Mutations in a nanobody designed against a GIY-YIG domain-containing protein

The target was a GIY-YIG domain-containing protein from Legionellaceae.

Target sequence: MNNKDYWVYILLCENQSYYTGYTDNLERRYRSHLNGTGGCKYTRSFKPLSIAQCWKINNDKLLAMQLEREIKKLSRKQKMAIIAHPENLSIEPQVQPYPPISDLGI

Starting nanobody, numbered sequentially along the chain: QVQLQESGGGLVQAGGSLRLSCAASGSISSFFYMGWYRQAPGKEREFVAAITRGGITDYRDSVKGRFTISRDNAKNTVYLQMNSLKPEDTAVYYCAAAELRNLRLRRYWGQGTQVTVSS

A model of the two together, with the target as the first chain:
């Protein structure tokens, strides 16, 4: 079966920077960032403070990977704009609300 | 005003082959992603295959080894070669593309082409 969801996410980090990533398990990946495990080089140096925004991508790993790359190219100001207006990156039917950290069970 | 037009669908016996084409109006150089999805009656639309601007490909597990995606930038066309077709491959196949323009994700869909695989 190949019906798997992916998330593209932006973290706000201790140095007030934004980190962009993608994953097939947002809660597990965020916990790895918090613990500094799993190849989380950047977030070992600058701990995540929160998930600033995320988007769910249904069953298309390559779309998620490429969207992550496109977001990484954005300036800080541009990242702030898509964080504030997540509908600009809406992928029908895959836009998810920004989850508070309590909703992730962390 | 990007338009995607699929062709190459039809009726084929199990074990047969079909080649789908997706022609884009205008340049496809701005698309970071092109791909194929399919939808059988009463089911959700599902990912089949995709190719990036750089030529990286990915496939749904159930079609890996049987389907091959490719692109021809000179013809603004993406192809899906479907071999060893099975009845469960029966669906409407949709071409899709994506670009990021003015901080907005633009997703384009074709109208679909029917593939029917008989036993």

All structures and binding outcomes described here were predicted by computer, and none was measured.

Our model suggested that R106S, in the binder's CDR3 loop, had little effect on recognition of the target. Arg106 had no steady partner, and serine only grazed target Ile91, so this side chain probably mattered little. The starting design remained the template, the best design so far and the basis for each new variant.

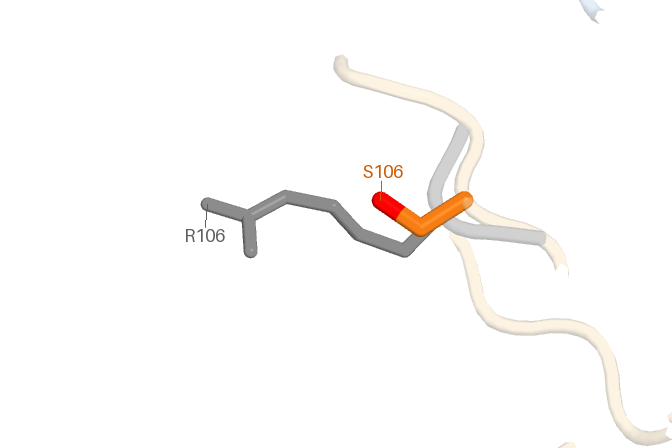
R106S, with no target residue near enough to draw; close-ups show the old side chain in gray, the new one in orange and target residues in blue. Only one of the repeated predictions is pictured each time, with dashes for its possible hydrogen bonds; the text goes by what most predictions agree on, which may be fewer bonds.

For R104D, also in CDR3, the model expected binding to fall sharply. Arg104 had rested against target Asn88 and hydrogen-bonded to it, whereas the variant could not be placed reliably on the target. Aspartate is shorter and oppositely charged, and may have been unable to sustain that contact. Arg104 was retained.

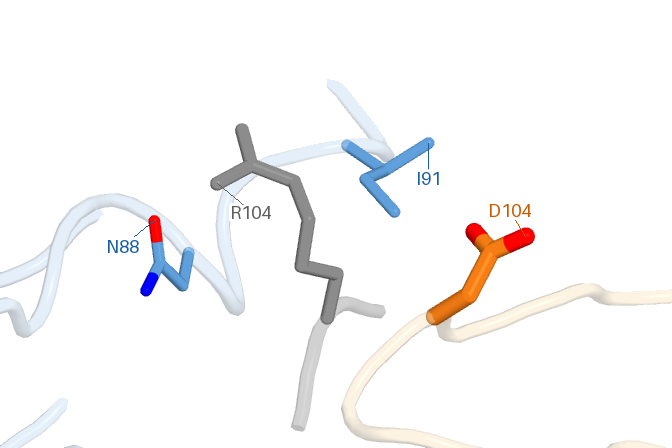
R104D beside target Asn88 and Ile91.

In essence, the CDR3 mutation L103M pushed predicted binding neither up nor down. Methionine lay against target Leu74 and Gln78, just as leucine had, suggesting that a flexible hydrophobic side chain of similar size could fill the same space. The template was unchanged.

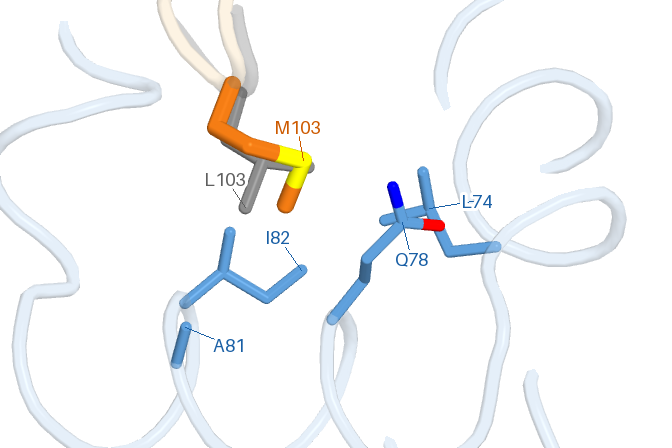
L103M among target Leu74, Gln78, Ala81 and Ile82.

The binder was altered by A50L in CDR2, and its modelled grip loosened. Ala50 had touched target Leu62. Leucine also reached Lys61, but the binder shifted, and its Phe32 exchanged contacts with target Leu63, Gln66 and Glu70 for one with Arg69. The extra bulk probably displaced the binder along this helix, and the template kept alanine.

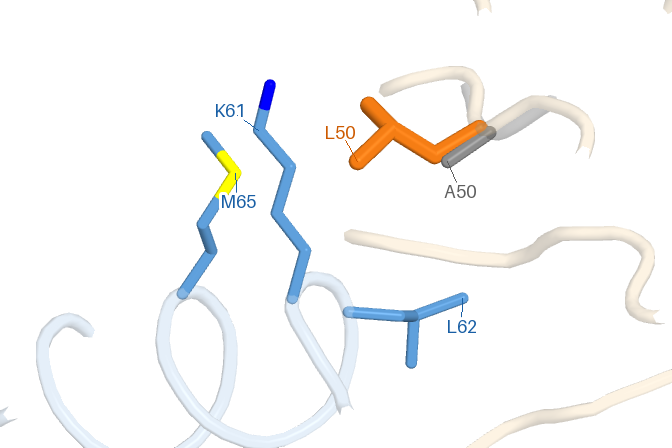
A50L near target Lys61, Leu62 and Met65, with the old binder overlaid on the new pose.

The prediction was that L103F might render the binder far less potent than the template at binding the target. Phenylalanine kept the contact with target Leu74 but left Gln78 for Glu70, Ile71 and Leu89. The rigid ring apparently could not sit where leucine and methionine had, and it was not carried forward.

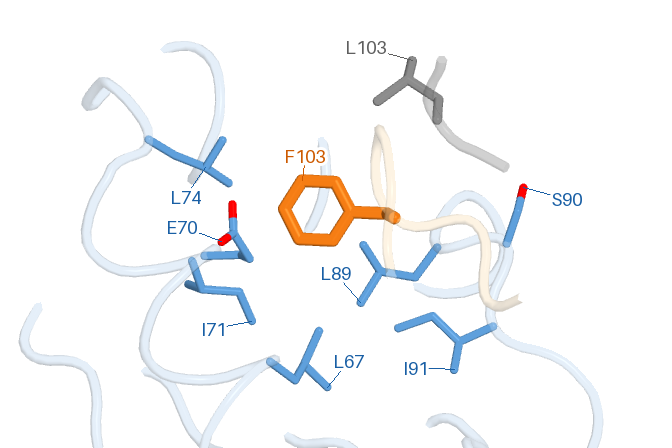
L103F near target Glu70, Ile71, Leu74 and Leu89, with the old binder overlaid on the new pose.

Our model suggested that L100H, in CDR3, severely hindered recognition. Leu100 had only brushed target Glu70, Leu74 and Leu89, yet with histidine no dependable bound structure emerged. Such light contacts did not explain so large a loss. Leucine stayed.

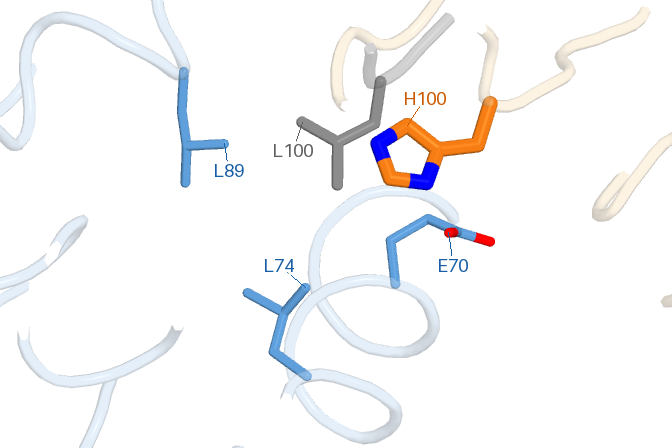
L100H beside target Glu70, Leu74 and Leu89.

For L105F, in CDR3, the model expected binding to fall. Leu105 had nestled against target Leu89 and Ile91 while its backbone hydrogen-bonded to that of Asn88. Phenylalanine met target Leu63 and Glu92 instead, and the binder moved, losing the hydrogen bond from its Tyr37 to target Asp60. The ring was probably a poor fit for leucine's site, and the variant was set aside.

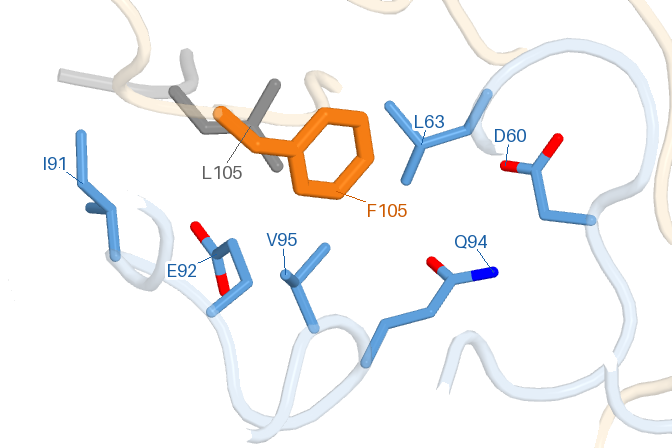
L105F near target Leu63, Ile91 and Glu92, with the old binder overlaid on the new pose.

The CDR2 mutation T52I pushed predicted binding steeply downward. Both threonine and isoleucine lay against target Leu62 and Gln66, so the contacts offered no explanation, although the added bulk or lost hydroxyl may have mattered. Thr52 was kept.

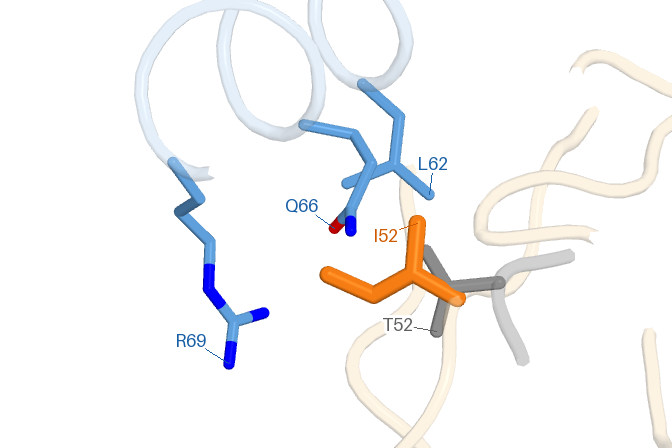
T52I beside target Leu62, Gln66 and Arg69.

The binder was altered by F32M in CDR1, and its modelled grip tightened. Phe32 had spanned target Leu63, Gln66 and Glu70. Methionine kept only Gln66, while binder Leu103 gained a contact with target Ile82. A slimmer, more flexible side chain may have let the binder settle better against the helices. This variant became the template.

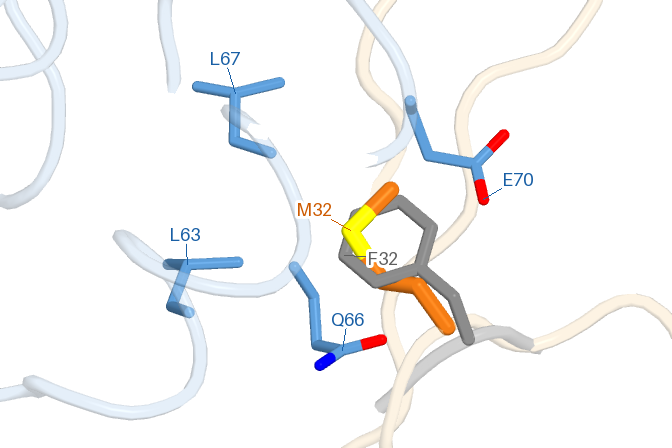
F32M near target Leu63, Gln66, Leu67 and Glu70.

Relative to this new template, L105W was predicted to render the binder far less potent at binding. In the template, Leu105 sat among target Leu67, Leu89, Ile91 and Val95, still with its backbone bond to Asn88. Tryptophan gave no convincing complex, plausibly because this hydrophobic pocket could not accept a large ring. Leucine was retained.

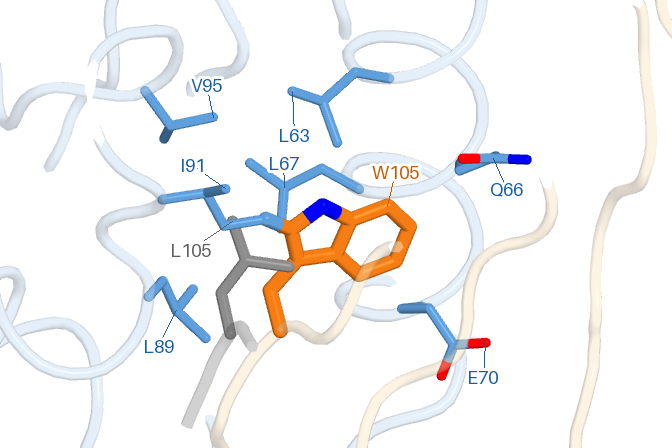
L105W with target Leu67, Leu89, Ile91 and Val95.

Our model suggested that L103S hindered recognition of the target. Leucine had pressed against target Leu74, Gln78 and Ile82, which serine scarcely reached. The small polar side chain probably left this largely hydrophobic patch uncovered, and the template stood.

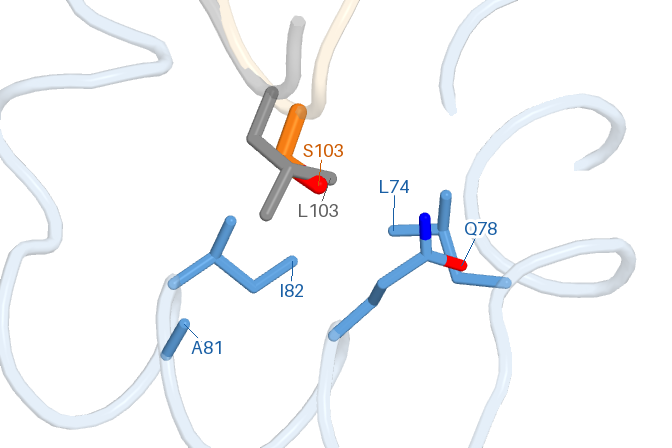
L103S among target Leu74, Gln78, Ala81 and Ile82.

For L103P, the model expected binding to fall greatly. No reliable binding mode replaced the one in which leucine met target Leu74, Gln78 and Ile82. Proline both shortens the side chain's reach and constrains the backbone, which may explain why it fared worse than serine. It was not adopted.

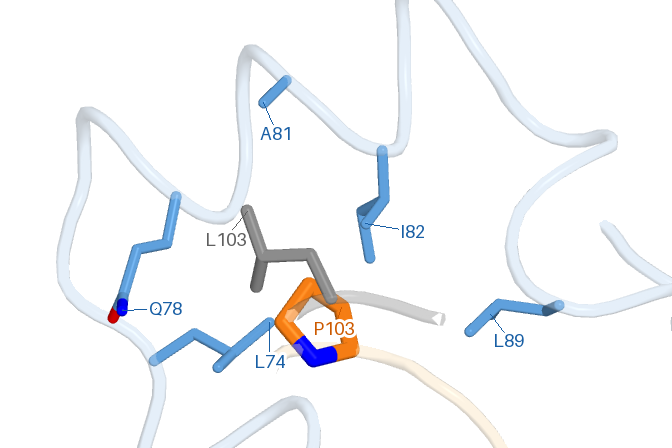
L103P near target Leu74, Gln78, Ile82 and Leu89.

L100N pushed predicted binding far downward. Leu100 lay against target Glu70 in this template, and with asparagine the binder's placement became uncertain. Taken with the histidine result, this suggested that the position needed a nonpolar side chain, perhaps to support the shape of CDR3. Leu100 remained.

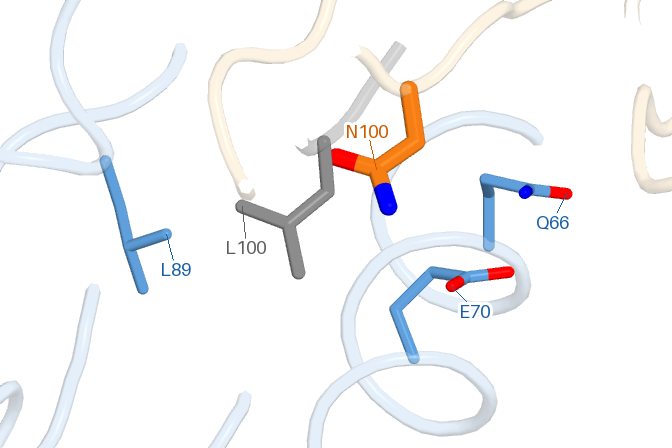
L100N beside target Gln66, Glu70 and Leu89.

The binder was altered by L105I, and its modelled grip loosened greatly. Isoleucine preserved the backbone bond to target Asn88 and the contacts with Leu67, Leu89 and Ile91, but lost Val95. Binder Arg107 also lost a hydrogen bond to target Gln94. Because isoleucine matches leucine in size but branches nearer the backbone, the pocket appeared to select for shape as well as volume. The template kept leucine.

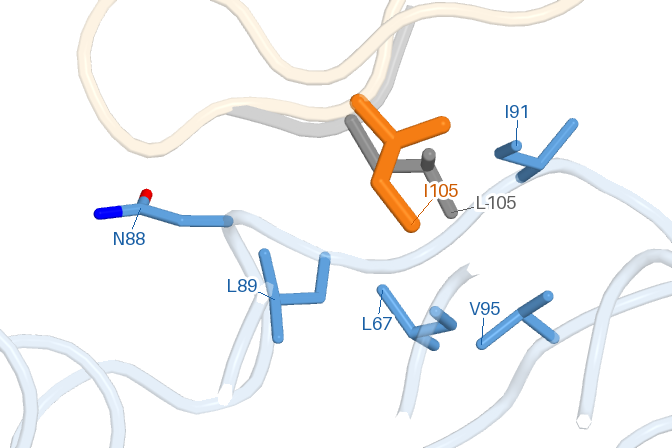
L105I among target Leu67, Asn88, Leu89, Ile91 and Val95.

The prediction was that R107M, in CDR3, might render the binder more potent than the template at binding the target. Methionine gave up arginine's hydrogen bond to target Gln94 but stayed against Ile91. Meanwhile, binder Met32 gained a contact with target Leu67, and binder Trp109 one with Gln94. An uncharged side chain probably suited the hydrophobic surface around Ile91. This variant became the template.

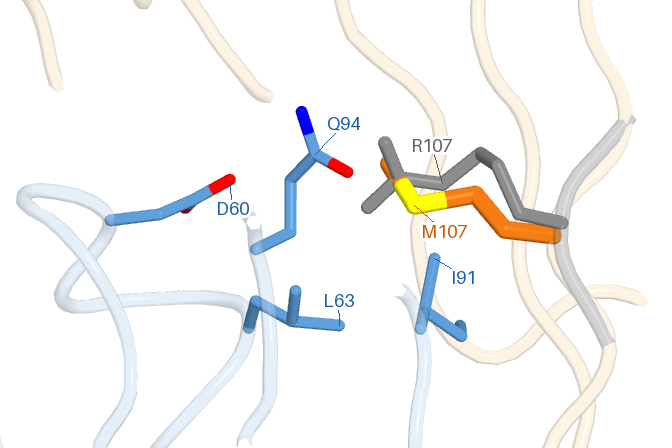
R107M near target Asp60, Leu63, Ile91 and Gln94.

Our model suggested that Y33R, in CDR1, hindered recognition. Tyr33 had hydrogen-bonded to target Asp60 while lying against it, Leu62 and Leu63. Arginine formed a salt bridge with Asp60 but lost that packing, and binder Met32 parted from target Leu67. The charge pair apparently did not compensate for the ring, so tyrosine was kept.

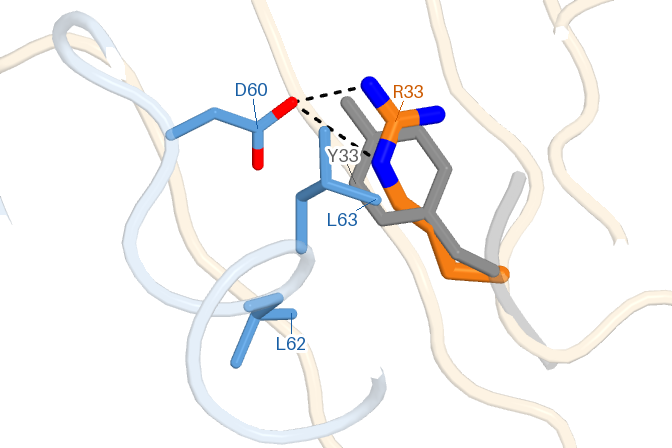
Y33R beside target Asp60, Leu62 and Leu63.

The best design overall carried F32M and R107M. It was predicted to bind far better than the starting nanobody, with a confidently modelled interface.

Final sequence: QVQLQESGGGLVQAGGSLRLSCAASGSISSFMYMGWYRQAPGKEREFVAAITRGGITDYRDSVKGRFTISRDNAKNTVYLQMNSLKPEDTAVYYCAAAELRNLRLRMYWGQGTQVTVSS

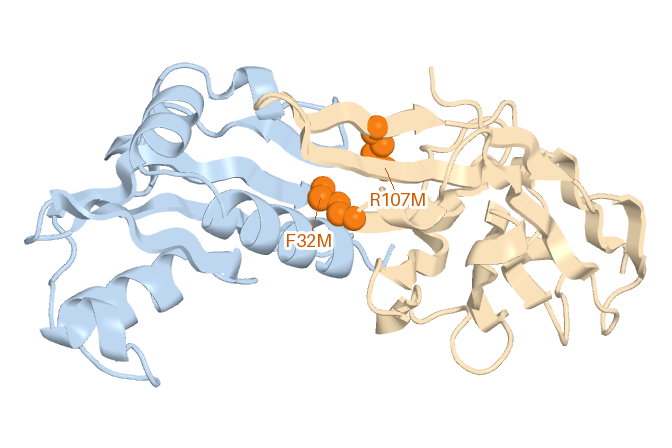
The final complex, with the target in pale blue, the binder in pale orange and the side chains changed by F32M and R107M as orange spheres.

For this target, the predictions favored a CDR3 with well-fitted aliphatic side chains. Binder position 105 called for leucine, set among target Leu67, Leu89, Ile91 and Val95. Position 103 accepted leucine or methionine against target Leu74 and Gln78, and position 100 preferred leucine to the polar residues tried. Methionine was favored over arginine at 107, while arginine suited 104, beside target Asn88.

Elsewhere, the predictions favored flexible methionine at binder position 32, a tyrosine at 33 that both packed and hydrogen-bonded to target Asp60, and the small Ala50 and Thr52 against target Leu62. They disfavored aromatic rings at 103 and 105, serine or proline at 103, isoleucine at 105, aspartate at 104, added bulk at 50 and 52, and trading the ring of Tyr33 for a salt bridge.